A binder to the U-box domain of Arabidopsis thaliana U-box domain-containing protein 18 faced a chemically mixed site. The target's loops presented hydrophobic side chains among exposed backbone groups, while its helices added acidic residues, a lysine and a tryptophan. The problem was to cover the nonpolar surface without leaving polar groups buried and unpaired. All structures and binding effects described here were predicted by computation, and none was measured.

Target sequence: LKVEDLLCPISLEIMTDPVVIETGHTYDRSSITKWFGSGNITCPITGKILTSTELVDNVSVRQVIRKHCKTNGIV

Starting nanobody: EVQLVESGGGLVQAGGSLRLSCAASGFIDSRDASGWYRQAPGKQRVVVASIFSPDFGNYANSVKGRFTISRDNAKNTVYLQMNSLKPEDTAVYYCARNSHRGGFQALSWGQGTQVTVSS

Co-folded model of the target and the binder:
């Protein structure tokens, strides 16, 4: 598992609240919400126009991040 | 494959300013995120600022209002303007670029530039 897989593609921070959008890509909720709130309705990575801005929790990635942070002493 | 070269580090008094530059060679996708990380002695490397598009920047709380990230696409260069520097900003600063081609994230790193802030 590469550390970059735990990073939000927008902020480059380890995600604390990973969510999935329509295209299947995962972002930190705060970052993607800010992206949409700036008037963007596209997937940041792919540039594709979204038909929905619905966010779905990515429980699997959250668990991986929690384990990574516990193992490495990150709160 | 992207090569990243940082410059602009050095020794500065507390309250001073530095501007870091990160020149990239190779292909630049406008959808790639670019960022600056820092690593203080004995600490993990952490992101301090990132920029995803020309105007979409994010900052760590410890540097908000003091640091500004920007990008010059014509020069393939990302900048970090660091103002009101504090001794706790002392670290090696690394430029990073996160490529998303093919659905995979791939970070590229520069070799780092030392920033030392004296009290």
């Amino acid at each position: 598992l590469k550390v970059e897989d735990l990073l939000c593609p927008i902020s480059l921070e380890i995600m604390t609240d990973p969510v999935v959008i329509e295209t299947g890509h995962t972002y930190d909720r705060s970052s993607i919400t800010k992206w949409f709130g700036s008037g963007n309705i596209t997937c940041p990575i792919t540039g594709k126009i979204l038909t929905s801005t619905e966010l779905v929790d990515n429980v699997s990635v959250r668990q991986v991040i929690r384990k990574h942070c516990k193992t490495n002493g990150i709160v | 494959e992207v090569q990243l070269v940082e410059s602009g580090g050095g020794l500065v008094q507390a309250g001073g300013s530095l501007r870091l530059s990160c020149a990239a060679s190779g292909f630049i996708d406008s959808r790639d995120a670019s960022g600056w990380y820092r690593q203080a002695p004995g600490k993990q490397r952490v992101v301090v600022a990132s920029i995803f598009s020309p105007d979409f920047g994010n900052y760590a709380n410890s540097v908000k209002g003091r640091f500004t990230i920007s990008r010059d696409n014509a020069k393939n260069t990302v900048y970090l303007q660091m103002n009101s520097l504090k001794p706790e900003d002392t670290a090696v600063y690394y430029c990073a670029r996160n490529s998303h081609r093919g659905g995979f994230q791939a970070l590229s790193w520069g070799q780092g530039t030392q920033v030392t802030v004296s009290s």

Residues were numbered sequentially along each chain, not by an antibody convention. Each step was made on the baseline, the best design up to that point, and compared with it. Mutations are always in the binder, as is any residue not marked as the target's.

Step 1 introduced F104→R in CDR3, where the phenylalanine had no consistent contact with the target. The variant ranked better and became the baseline. The arginine only grazed target D5, so the gain may have come from general attraction to that acidic patch, or from replacing an unused hydrophobic ring.

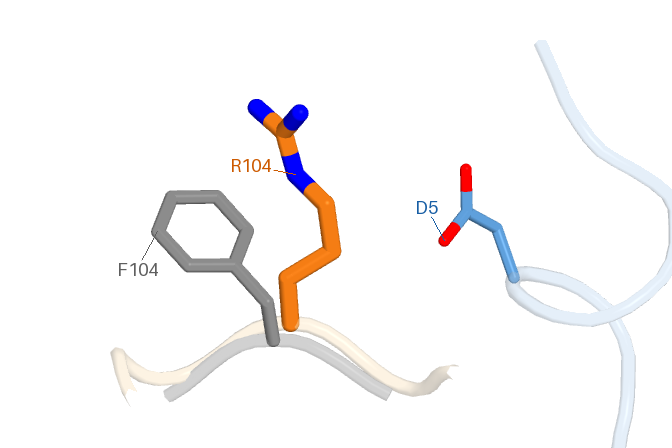
F104→R near target D5, with the old side chain gray, the new one orange and the target's residues blue. Here and below, any dashes link polar atoms that lie close in one sampled model; the text counts only contacts that most of the models share.

Step 2, Q105→R, replaced a CDR3 glutamine that hydrogen-bonded to the backbone of target E4 and L7 and lay against target E4 and P9. The ranking was about the same, and the baseline stood. Arginine kept both hydrogen bonds but lost the packing, and L107 parted from target L7. The added charge formed no salt bridge, which perhaps explained the lack of gain.

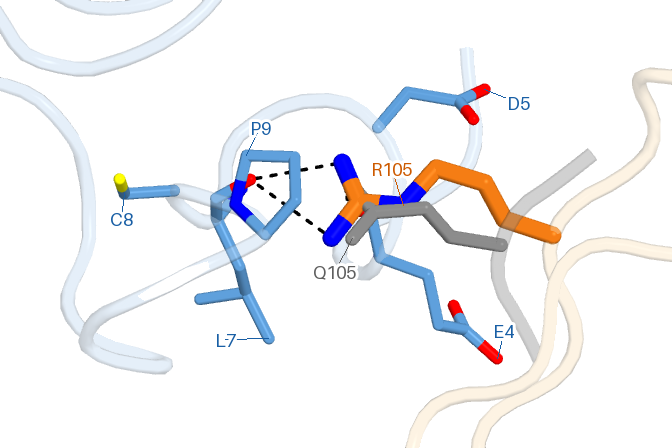
Q105→R beside target E4, L7 and P9.

Step 3 made G35→W in CDR1, at a glycine that lightly brushed target L12. This was computed to be strongly unfavorable and was dropped. No reliable binding arrangement was predicted, suggesting that there was no room for an indole ring at this position.

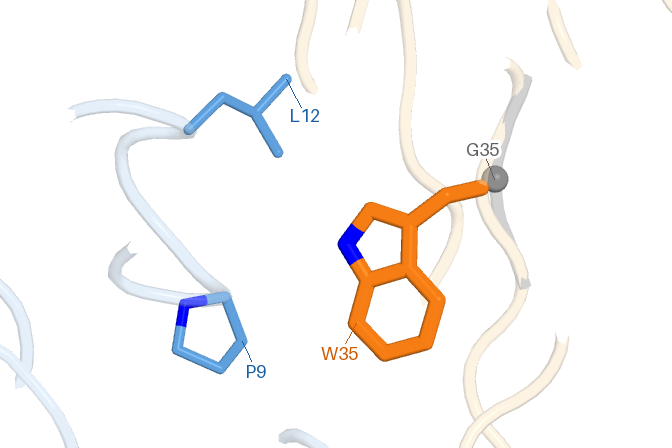
G35→W near target P9 and L12, with the old binder laid onto the new pose.

Step 4 combined D29→S + R31→Y + F52→L. In CDR1, D29 had no lasting contact, while R31 hydrogen-bonded to the backbone of target I45 and T46 and rested on the latter. F52 in CDR2 covered target I10, W35 and P44. The combination ranked worse and was not kept.

S29 stayed unengaged, and L52 retained the ring's partners. Y31 lay along target I45, T46 and G47 without the hydrogen bonds. Elsewhere, S50 gained a bond to the target I10 backbone, while H100 and Q105 lost some packing. Losing arginine's hydrogen bonds was a plausible cost, but no mutation was isolated.

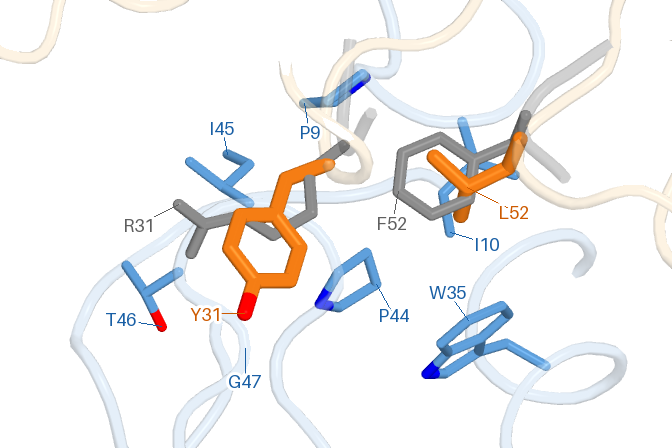
F52→L and R31→Y among target I10, W35, P44, I45, T46 and G47.

Step 5 was F52→L + H100→S + Q105→R. F52 and Q105 had the contacts already described, and H100 in CDR3 sat against target P9 and I45. The set was computed to be roughly neutral, leaving the baseline in place. L52 kept its partners, S100 had none, and R105 scarcely reached target E4. New CDR2 contacts may have offset those losses: S50 bonded to the target I10 backbone, S53 met target W35, and F56 met target S38.

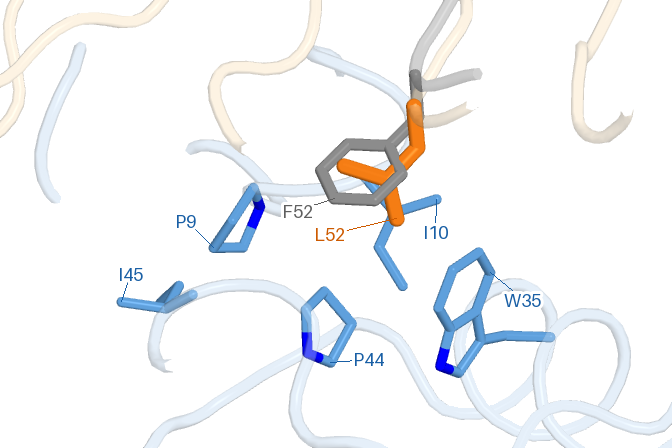
F52→L facing target I10, W35 and P44.

Step 6 tested F52→I alone, replacing the ring that covered target I10, W35 and P44. It ranked far better and was carried forward. Isoleucine held on to target I10 and W35, and S50 gained its bond to the target I10 backbone, although G57 lost a backbone hydrogen bond to target K34 and H100 left target P9. The leucine variants had also gained the S50 bond, so that alone was an unlikely explanation. The compact, β-branched shape probably fitted this hydrophobic patch better.

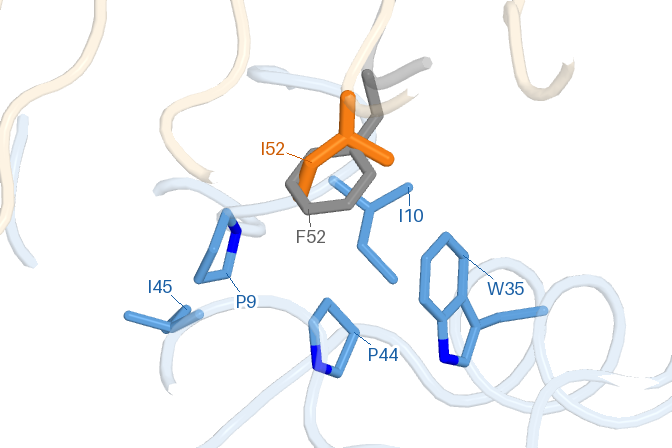
F52→I facing target I10, W35 and P44.

Step 7 brought together I28→T + N98→L + L107→R. I28 in CDR1 made no regular contact; in CDR3, N98 touched target L12, and L107 touched target E4 and L7. The result was computed to be favorable, and all three entered the baseline. T28 remained out of contact, L98 spanned target L7 and L12, and R107 kept the old packing while adding a salt bridge to target E4. Both the nonpolar match and the charge pair could have helped, but their shares could not be separated.

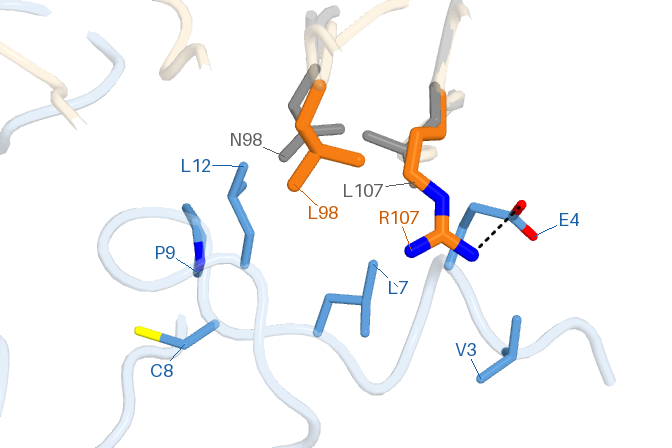
L107→R and N98→L with target E4, L7 and L12.

In step 8, Q105→K replaced the glutamine that leaned on target E4 and bonded to the backbone of target E4 and L7. The ranking hardly moved, so glutamine stayed. Lysine kept the packing and the bond to target L7. A salt bridge that R104 had by then formed with target D5 disappeared, possibly balanced by new hydrogen bonds from R31 to target T46 and from G57 to target K34.

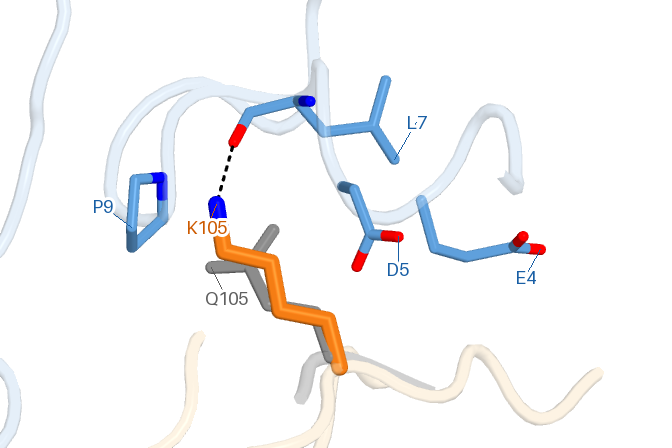
Q105→K beside target E4, D5 and L7.

Step 9, S53→T, added a methyl group to a CDR2 serine resting on target W35. The variant ranked worse and was set aside. Threonine still touched the tryptophan, but F56 lost target I10, R31 lost its packing against target I45, and S50 lost its bond to the target S11 backbone. The extra bulk may have nudged the binder out of register.

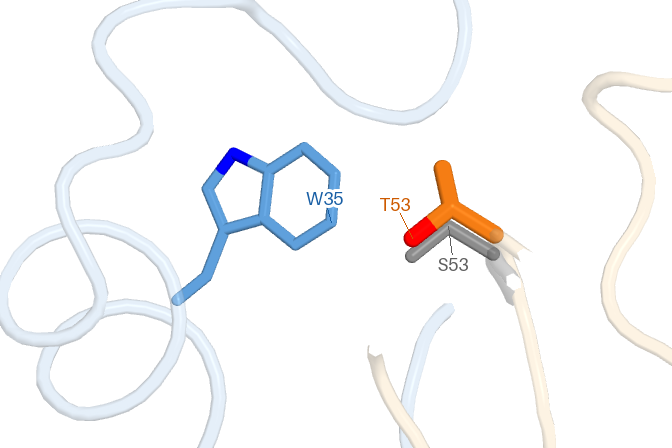
S53→T next to target W35.

Step 10 placed G35→F at the glycine just within reach of target L12. It ranked far worse, and glycine was retained. As with tryptophan, the complex could not be modelled with confidence, which supported the idea that this position could not house a large ring.

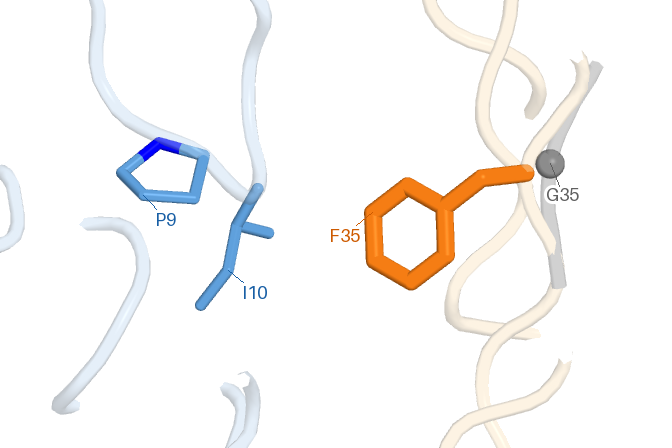
G35→F near target P9 and I10, with the old binder superimposed on the new pose.

Step 11 was Q105→Y, removing the amide that bonded to the backbone of target E4 and L7. The effect was computed to be about neutral, and the baseline was unchanged. Tyrosine lay against target E4, P9 and I45, and its backbone hydrogen-bonded to target K2. L98 moved from target L7 to target E4 and P9, and the R104 salt bridge was lost. The new packing seemed to compensate for the missing polar contacts.

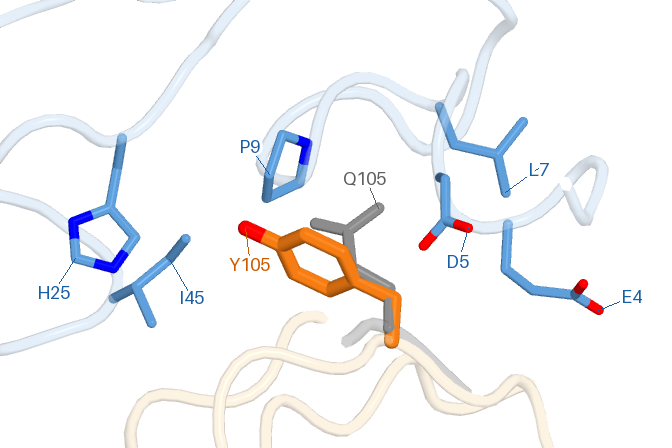
Q105→Y among target E4, L7, P9 and I45.

In step 12, S34→M lengthened a CDR1 residue that had only glancing contact with target L12. The variant ranked level with the baseline and was not adopted. Methionine engaged that leucine no more than serine had, so its extra length probably pointed away from the interface.

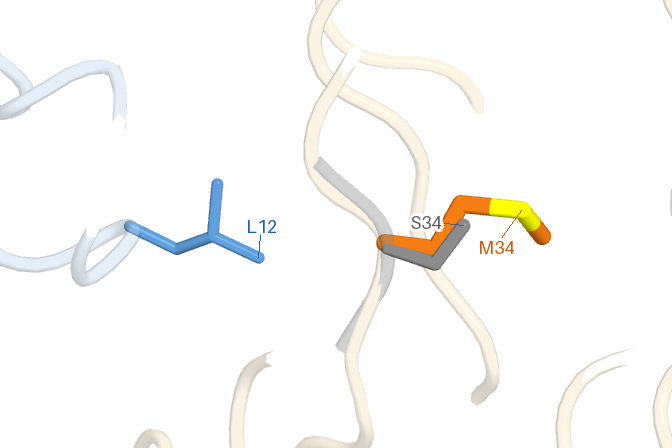
S34→M near target L12.

Step 13 made H100→V, where histidine rested on target I45. No clear change in ranking followed, and histidine stayed. Valine touched target P9 and I45, L98 also reached target P9, and R31 gained a bond to the target T46 backbone. However, R104 came close to target K2, and repulsion between those positive charges may have cancelled the gains.

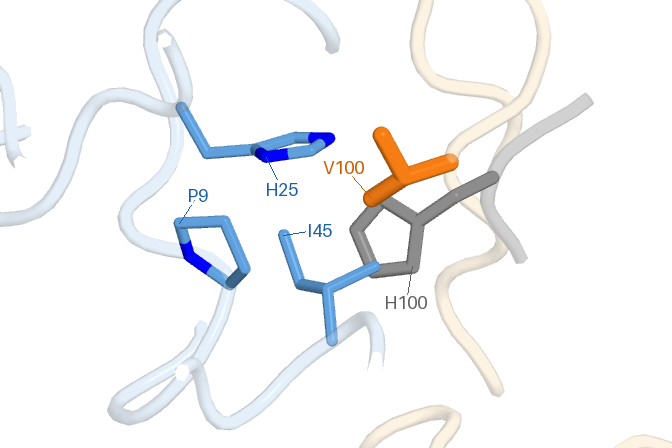
H100→V with target P9, H25 and I45.

Step 14 combined D29→S + G57→P + R107→L. D29 had no stable partner, G57 in CDR2 skimmed target K34, and R107 paired with target E4 while touching target L7. The combination was computed to be highly unfavorable and was discarded. No dependable pose emerged to show why. Proline could have distorted CDR2, and leucine could not form the salt bridge, but neither was tested alone.

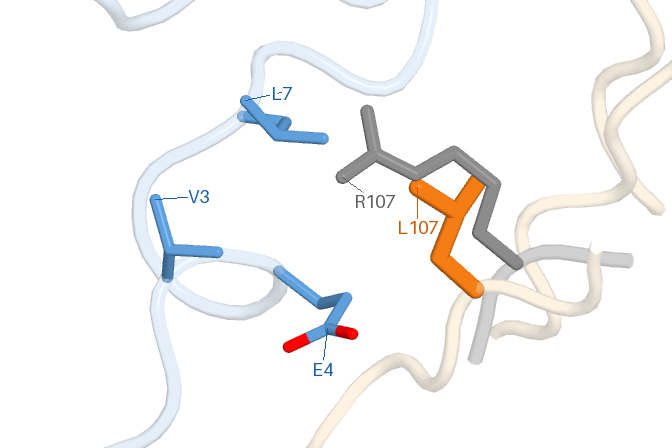
R107→L near target V3, E4 and L7.

Step 15 introduced A106→Y at a CDR3 alanine in marginal contact with target E4. This ranked better and became the baseline. The tyrosine made no persistent contact with the target, so the contacts did not explain the gain. An effect on the loop's own conformation was one possibility.

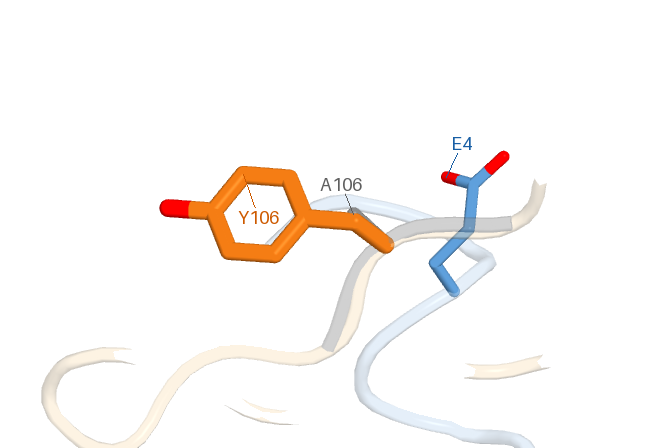
A106→Y near target E4.

Step 16, Q105→N, shortened the glutamine that touched target E4, bonded to the backbone of target E4 and L7, and now also bonded to target D5 through its own backbone. The mutation was computed to be unfavorable and was not kept. Asparagine held target E4 and D5 but missed target L7, and S53 left target W35, despite added contacts at G57 and L98. Tyrosine had lost the bond to target L7 without penalty, so the cost may have lain in a shorter side chain that could not reach target P9 and I45 in exchange.

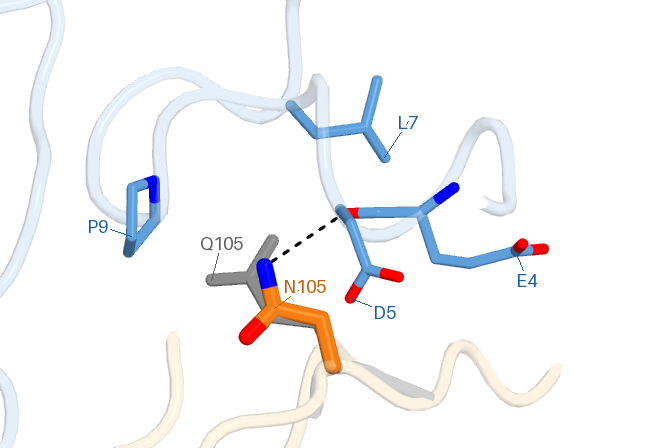
Q105→N beside target E4, D5 and L7.

Step 17 replaced the same glutamine, with its bonds to target E4, D5 and L7, by Q105→W. The variant ranked worse, and the baseline held. Tryptophan made the contacts that tyrosine had made, but other residues shifted: A33 traded target L12 for target P9, I52 traded target I10 for target P9 and P44, and H100 lost target I45. The larger ring probably displaced the binder from its seat on the hydrophobic loop.

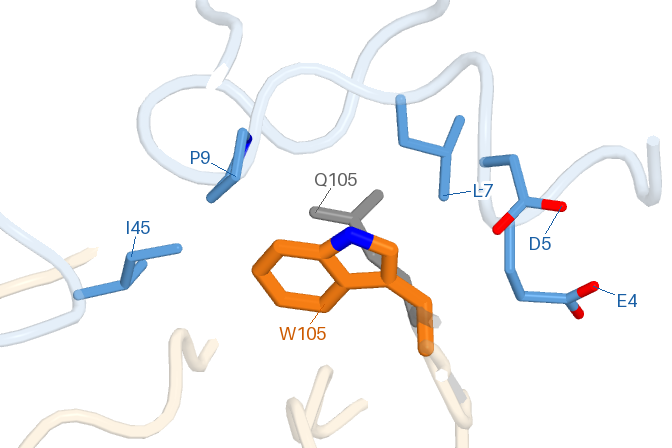
Q105→W among target E4, L7, P9 and I45.

Step 18 made L98→W, enlarging the residue that spanned target L7 and L12. It ranked far worse, so leucine remained. Tryptophan kept both partners, added target P9 and I45, and bonded to the target E4 backbone. Yet framework residues Y37 and V47 lost their packing against target L12, and R31 lost its bond to the target I45 backbone. The indole appeared to act as a wedge, gaining contacts at the expense of the surrounding interface.

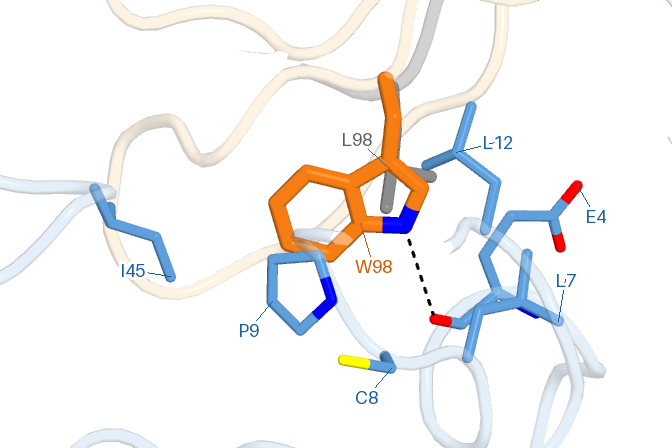
L98→W among target E4, L7, P9, L12 and I45.

The best design overall was the baseline from step 15, carrying I28→T + F52→I + N98→L + F104→R + A106→Y + L107→R. It ranked far better than the start, and its interface was predicted with confidence.

Final sequence: EVQLVESGGGLVQAGGSLRLSCAASGFTDSRDASGWYRQAPGKQRVVVASIISPDFGNYANSVKGRFTISRDNAKNTVYLQMNSLKPEDTAVYYCARLSHRGGRQYRSWGQGTQVTVSS

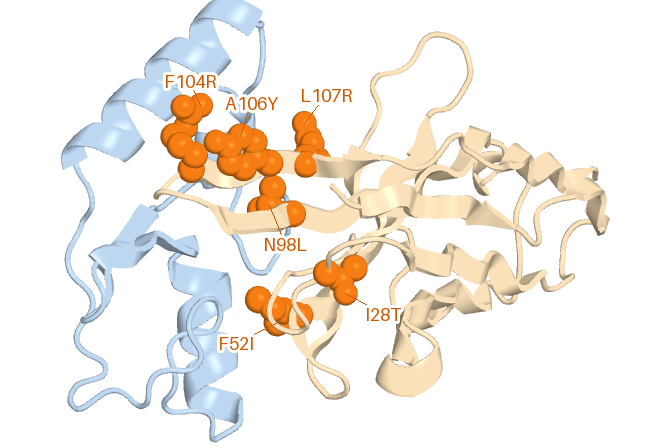
The final complex, with the target pale blue, the binder pale orange and the side chains that differ from the start as orange spheres.

The predictions favored medium-sized aliphatic side chains on the target's hydrophobic surface. The clearest case was I52 against target I10 and W35, flanked by F56 and a small S53. L98, adopted as part of a group, covered target L7 and L12, with A33, Y37, V47 and S50 also surrounding the latter. The favored design met exposed target backbone with hydrogen bonds from R31, Y37, S50 and Q105, and target K34 with N58. At the acidic helix, it paired R104 with target D5 and R107 with target E4. Tyrosine was preferred at 106, though without an evident interface role.

The predictions mainly disfavored bulk in close quarters: large rings at 35, tryptophan at 98 or 105, and even threonine at 53. Position 105 tolerated arginine, lysine and tyrosine without benefit, but not the shorter asparagine. Combinations that removed R31, or that removed R107 while placing proline at 57, also ranked worse. Extra contacts at one position were no guarantee of better predicted binding, especially when the packing around target I10 and L12 gave way.